The starting design is a 94-residue minibinder that lays two helices and their connecting loop across the strands of its target, an outer membrane beta-barrel protein from the Bacteroidota/Chlorobiota group. All structures and outcomes here are computed, and none has been tested experimentally.

Target sequence: MKSIFMLLIFYSLTYSQSEFMTGNNLGIGAAYTYSANDISKSSSVEGVITFIGTIDLSLQFSTGTVDINGKTKSSSTTFHFAFNLKRHNPTLNIKFLLGYQAGSIEENYNNAKMNSSGFLVGAGFYPTFIKSQSFFWMGAIELLYGFNSVAPANVPQNSKPIDTRMISVGFNLGSTILPRFILVLSPFISKDLINEEISVFYGISARMIFSFGLIEQ

Starting design: MSKHDKKSDREKRRDKLMDRIKEQFFTFFLTYLLKMVDKMDIDFAELMLNLMEWALKDQGIEDEDLKELLKKMKKKIKKLRKKRDDDDDDDDDD

Co-folded model of the target and the binder:
Amino acid sequence: MKSIFMLLIFYSLTYSQSEFMTGNNLGIGAAYTYSANDISKSSSVEGVITFIGTIDLSLQFSTGTVDINGKTKSSSTTFHFAFNLKRHNPTLNIKFLLGYQAGSIEENYNNAKMNSSGFLVGAGFYPTFIKSQSFFWMGAIELLYGFNSVAPANVPQNSKPIDTRMISVGFNLGSTILPRFILVLSPFISKDLINEEISVFYGISARMIFSFGLIEQ
Amino acid sequence: MSKHDKKSDREKRRDKLMDRIKEQFFTFFLTYLLKMVDKMDIDFAELMLNLMEWALKDQGIEDEDLKELLKKMKKKIKKLRKKRDDDDDDDDDD
């Protein structure tokens, strides 16, 4: 049960936007992510600044619900720092991710409120399947490890650790509609590696990146 | 004609700046991981370290400070793994 709340906090962080950039461009982007399984839903919005196709800084706001023993609601704010590498033979983008999250969990049954905070580390692999002048199709395999503390809001010293291990598999389908404008649609599935009884999550992200500079390649 | 020369000089300065930025972010990233490694799963921490070392080598980054950070993290992971092995293999008392 506790792991499900942490899963709702993490979802929308696994896709880096800098793997879509080329050259030494500055980009500003936004993303919306929706994911769900049989008992839960989550949504997030994310603002991203990307530098030189290598560094992503982002701020994400997430909300979610779980329908067990009455509805449980969660929200979180997460900062991400991602560092991206591009390998050329074969074409493969590799991401390393650090993050910090803070959020809250509210159970309707007891009107109980808990606060959460924690650190994230992760890695991602993005092979290119198709790349043309205006369209790309990449795979996405991501691993995320979260080190979280959860405590009642009124007794913060009673914190308990809750770790999260997620794997995600999906695609990045993108288009450069205008020279400065990249749109990406990213369907994915994800699974909690700690709690095998939790159903697989299905999700999708829609992202846009506005670029300041020349789009190369 | 001089326009092409100016672009070349600008590109050299830009490349040096980008190299410095990459070195600073790698340093920050490794320093952060080193601080968090006590709380990480040992196998995952070692995987992340191996990926970072491969990435630095692939990118041709040869900064001595980064090499020292990599050595420190390898040494710390080795100590943490040995401590757990010793506790498991020997007496439960310590």

The surface it covers is largely hydrophobic. In helix 1, binder F25, F26, F28 and F29 lie over a patch that includes target F81, F83 and F96. The loop reaches target Y145 and F147, and helix 2 runs from target Y145 back across F96 to L85 and R87. Every mutation is in the binder, and each mutant is compared with its parent, the best design so far.

What does F29V+L33M+A55R do?

Prediction: Computed binding goes down sharply, and the mutant cannot be placed reliably. In the parent, F29 touches target F81, F96, L97 and L98, A55 rests on target F96, and L33 only grazes the surface. Losing a ring and putting a long, charged arginine against a hydrophobic patch could both be costly.

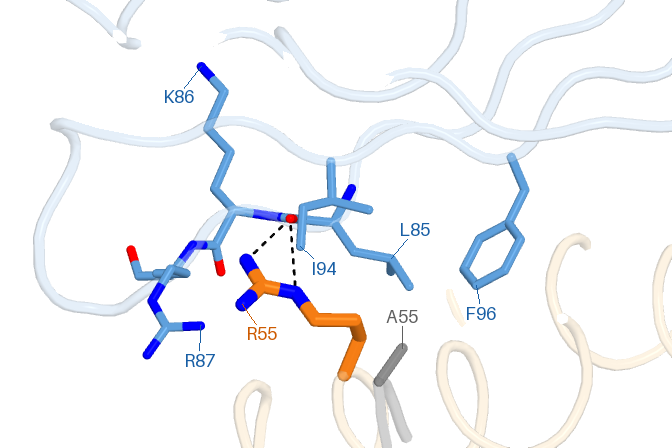
A55R near target L85, R87, I94 and F96, with the old side chain gray, the new one orange and target residues blue. Only one of the repeated predictions is pictured each time, with dashes for its possible hydrogen bonds; the discussion ignores those that don't recur across predictions.

How does Y32E+F44L fare?

Prediction: It is expected to be a weaker binder, with an uncertain pose. The parent's Y32 lies on target L98, and its F44 on target V121 and Y145. Glutamate probably suits that greasy surface poorly, and leucine offers less area than a ring.

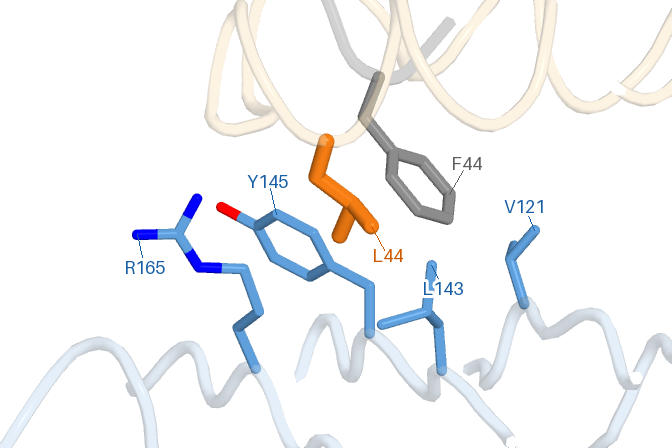
F44L near target V121, L143, Y145 and R165.

What follows from L33F+M52Q?

Prediction: The pair is predicted to weaken binding, and no dependable arrangement emerges. Binder M52 sits on target F96, where glutamine would replace a nonpolar contact with an amide. Extra bulk at the marginal position 33 may also matter.

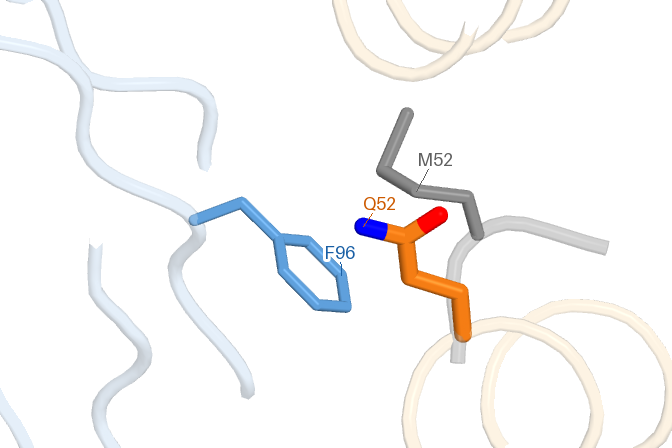
M52Q beside target F96.

What happens with F25Y+L51K?

Prediction: This combination is predicted to be damaging and leaves the placement in doubt. Binder F25 touches target I55, F81 and F83, while L51 touches target F96 and F125. A lysine charge between those two rings is a plausible cause, though the added hydroxyl is not tested separately.

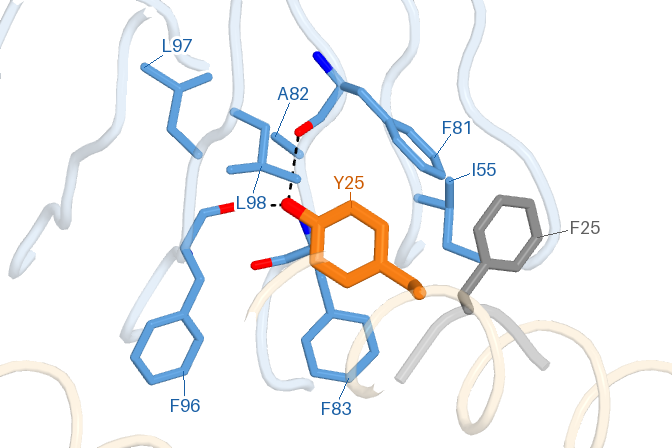
F25Y near target I55, F81, F83 and F96.

How does F26Y+Y32F compare?

Prediction: Computed binding goes down, without a trustworthy pose. One hydroxyl is added at binder position 26, against target F83 and L85, and another is removed at 32, beside target L98. Burying the new one without a hydrogen-bond partner could explain the loss.

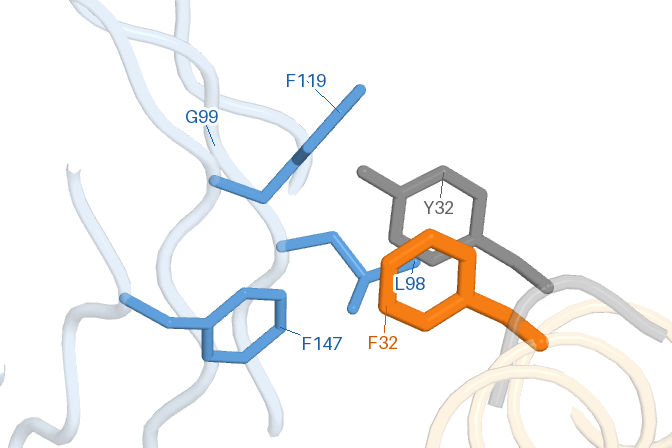
Y32F near target L98, F119 and F147.

What about Y32F+L51I+Q59E?

Prediction: These mutations are predicted to strengthen binding, and the mutant becomes the parent. F32 keeps target L98 and adds F119 and V121, suggesting that a plain ring settles well here. I51 still touches target F96 and F125, and E59 still touches target L85. Elsewhere, binder M40 gains target Y145, binder F44 trades target V121 for L143, and binder M48 leaves target F96. Y32F has now appeared in both a loss and a gain, so its companions matter.

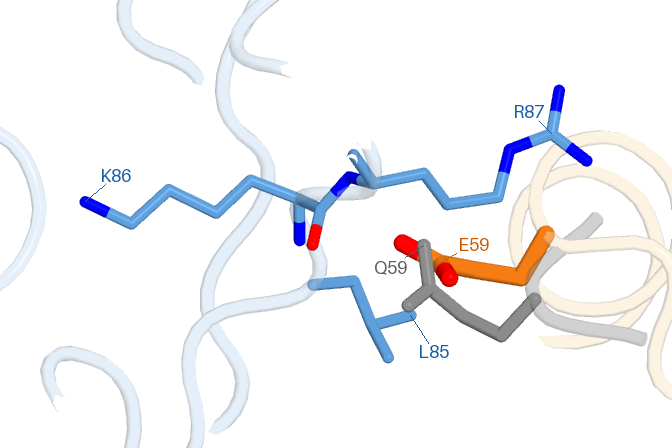
Q59E near target L85, K86 and R87.

What is the effect of K3Y+M36N?

Prediction: The pair is predicted to be advantageous, and both mutations are carried forward. Binder position 3 has no lasting target contact before or after, and N36 touches target F147 as M36 does in the parent. Binder I51 picks up target A123, while binder F44 loses target L143. These shifts do not clearly explain the gain.

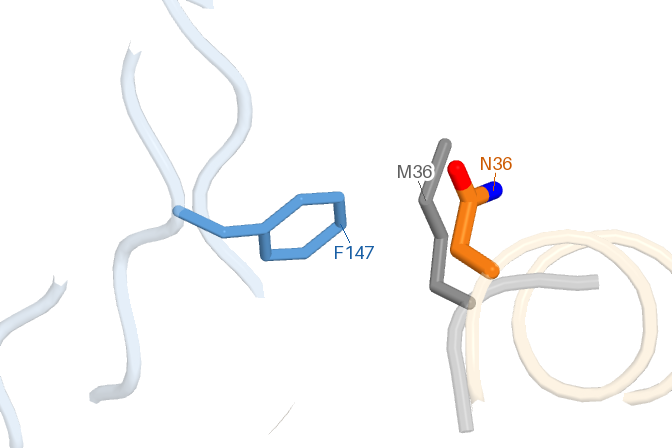
M36N beside target F147.

Where does M18L+A55V lead?

Prediction: A weaker binder is expected, so the parent stays. L18 rests more fully on target I52, and V55 reaches target L85 and I94 as well as F96. Binder M48 regains target F96, but binder I51 loses target A123. Added contact does not account for this result; perhaps valine, branched close to the backbone, suits the helix less well than alanine.

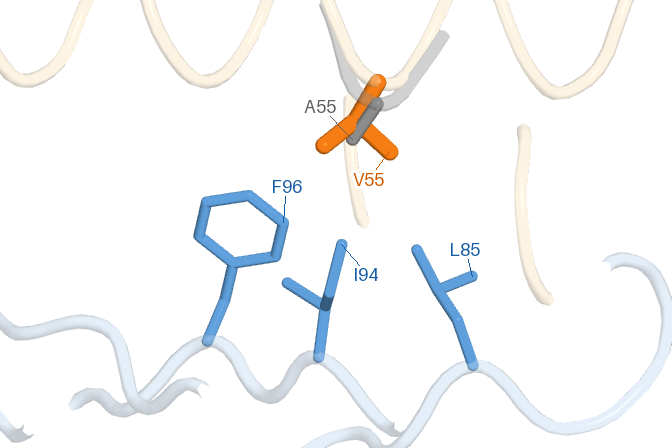
A55V among target L85, I94 and F96.

What does F44R+D58G do?

Prediction: Computed binding falls steeply, and the pose becomes unreliable. In the parent, F44 lies against target Y145 and R165, and D58 forms a salt bridge with target R87. Arginine would put like charges together, while glycine removes the bridge and may loosen helix 2.

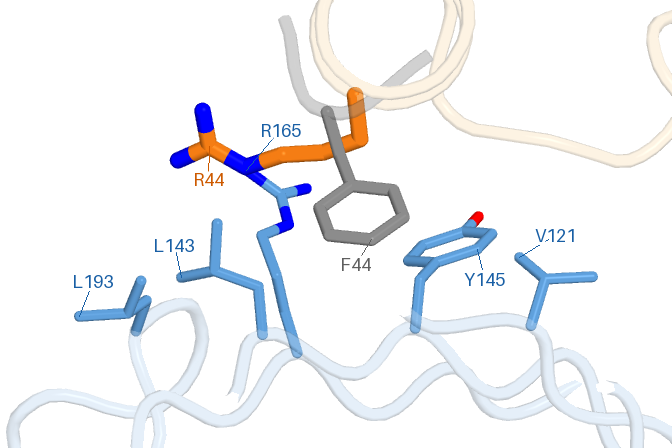
F44R near target V121, L143, Y145 and R165.

How does D41V+E59D fare?

Prediction: It is predicted to be severely damaging, with no clear binding position. The parent's D41 rests on target Y145, makes a backbone hydrogen bond to it and forms a salt bridge with target R165. Valine cannot supply that charge. At binder position 59, the shorter aspartate may also struggle to reach target L85.

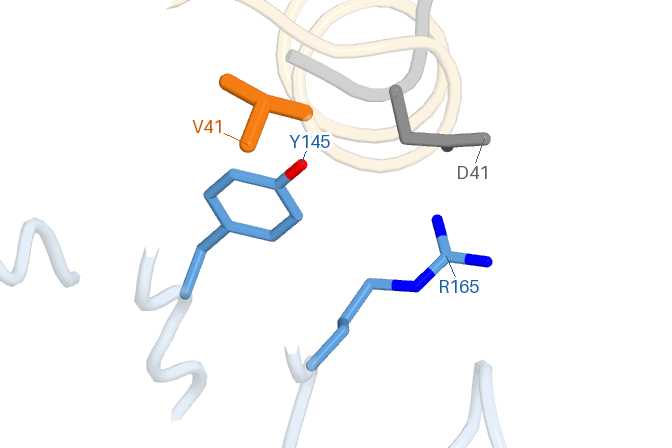
D41V near target Y145 and R165, with the mutant laid onto the earlier design's pose.

What happens with M40S+F44L+E59D?

Prediction: The mutant is expected to be a much weaker binder and cannot be positioned with confidence. All three side chains shrink. Binder M40 covers target Y145 and F147, and F44 also leans on target Y145, so that ring probably loses cover from two neighbors. E59D recurs, again without being isolated.

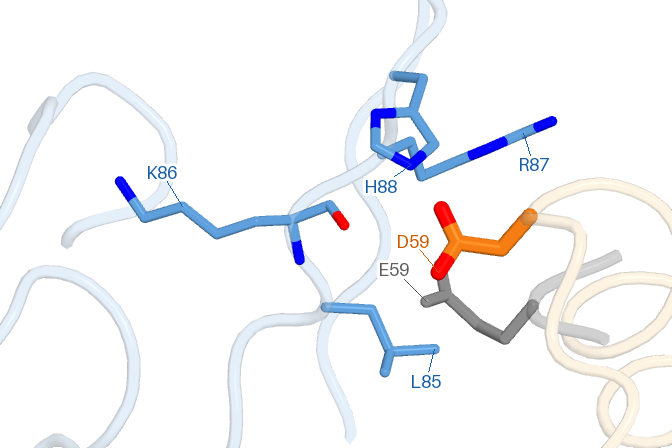
E59D near target L85, K86 and R87, overlaid on the earlier design's pose.

What comes of D43F+L47F?

Prediction: The two are predicted to weaken binding greatly. F43 brushes target R165, where D43 has no steady contact, and F47 sits more firmly on target L143 than leucine does. Binder I51 loses target A123. The contacts do little to explain so large a drop, though two new rings might crowd helix 2.

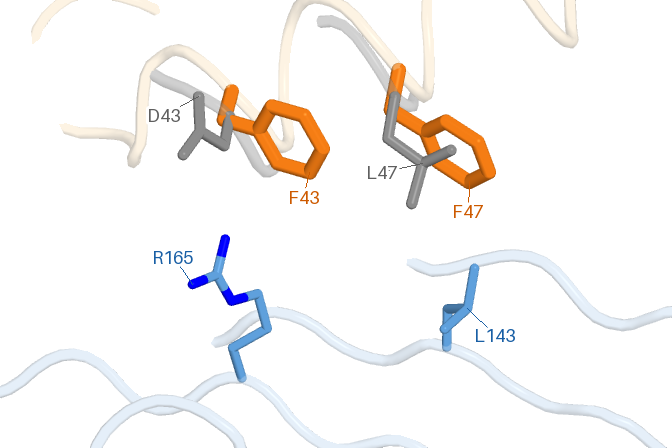
D43F+L47F beside target L143 and R165.

How does F25L+F44Y+M48K compare?

Prediction: Computed binding drops heavily, and the placement is uncertain. The parent's F25 contacts target F81, F83 and F96, and its M48 lies over the tiny target residues G122 and A123, which offer lysine no countercharge. That mismatch may contribute, as may the smaller side chain at 25 or the new hydroxyl near target Y145 and R165.

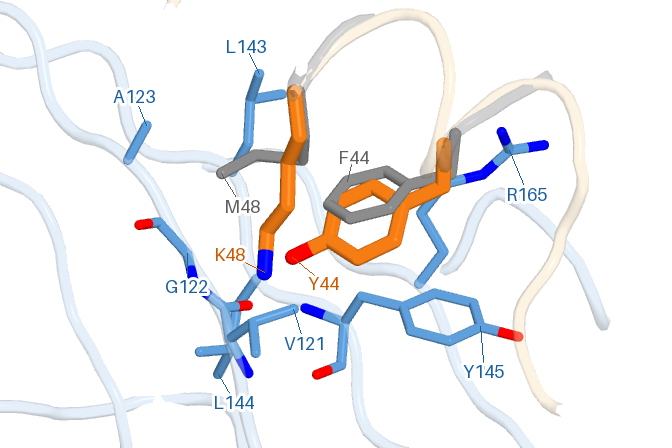
F44Y+M48K near target G122, A123, Y145 and R165, superimposed on the earlier design's pose.

What is the effect of F25Q+F29H?

Prediction: This mutant is expected to be a stronger binder and becomes the parent. Q25 keeps target F81 and F83, exchanging F96 for I55. H29 keeps target F96 and L97, exchanging V121 for F83 and L98. Binder F26 gains target F83 as binder I21 leaves it, and binder I51 loses target A123. Two polar residues on a hydrophobic patch are a surprise, but a flexible glutamine and a smaller flat ring may let helix 1 seat better.

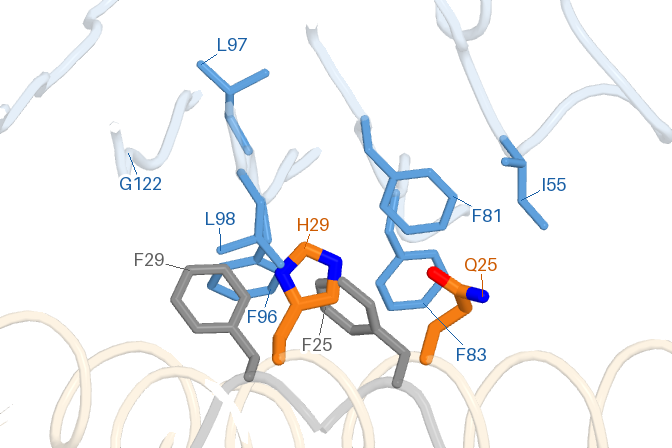
F25Q+F29H among target I55, F81, F83, F96, L97 and L98.

What follows from Q25F+H29L+D43E?

Prediction: The set is predicted to be strongly damaging and is discarded. F25 returns to target F81, F83 and F96, but L29 touches only target F96, giving up F83, L97 and L98. Binder I21, F26 and F28 lose target I52, F83 and F81, respectively, and position 43 still makes no steady contact. Since earlier parents carry F25, the lack of a ring at 29 is the likelier cause, consistent with the mutant containing F29V.

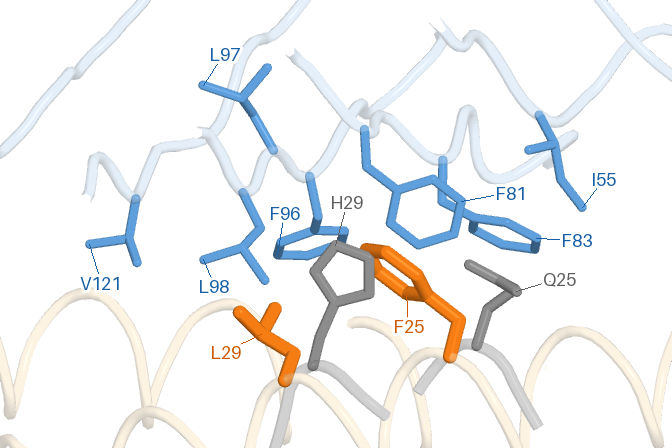
Q25F+H29L near target F81, F83, F96, L97 and L98.

The best design overall carries K3Y+F25Q+F29H+Y32F+M36N+L51I+Q59E. It is predicted to bind far more strongly than the starting design, with a confidently modelled interface.

Final design: MSYHDKKSDREKRRDKLMDRIKEQQFTFHLTFLLKNVDKMDIDFAELMLNIMEWALKDEGIEDEDLKELLKKMKKKIKKLRKKRDDDDDDDDDD

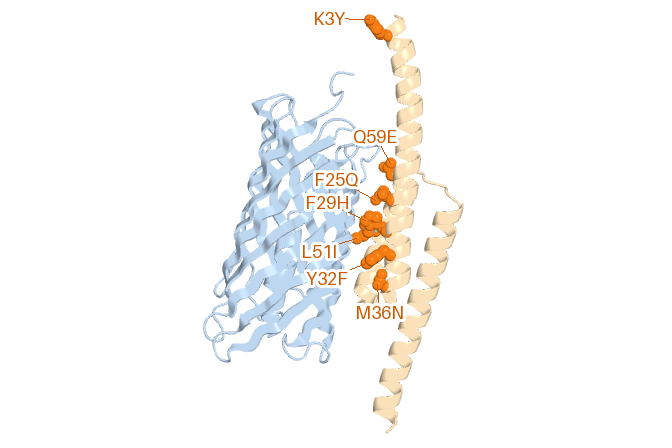
The final complex, with the target pale blue, the binder pale orange and side chains that differ from the start as orange spheres.

For this target, the predictions favor broad, mostly nonpolar cover of the strands, flanked by acidic side chains. Because mutations come in groups, each single-position preference is an inference. On binder helix 1, they favor Q25 and F26 around target F81 and F83, a flat ring such as H29 over target F96 to L98, and F32 against target L98, F119, V121 and F147. Binder M40 and F44 cover target Y145, and every mutant replacing F44 is predicted to bind less well. Along helix 2, the favored side chains are nonpolar M48 over target G122 and A123, and I51, M52 and a small A55 around target F96, with E59 reaching target L85. Binder D41 and D58 pair with target R165 and R87.

The predictions argue against removing those salt bridges, placing positive charges at binder positions 44, 48, 51 or 55, or using an aliphatic side chain at 29. They also discourage adding hydrophobic bulk to helix 2 simply to gain contact.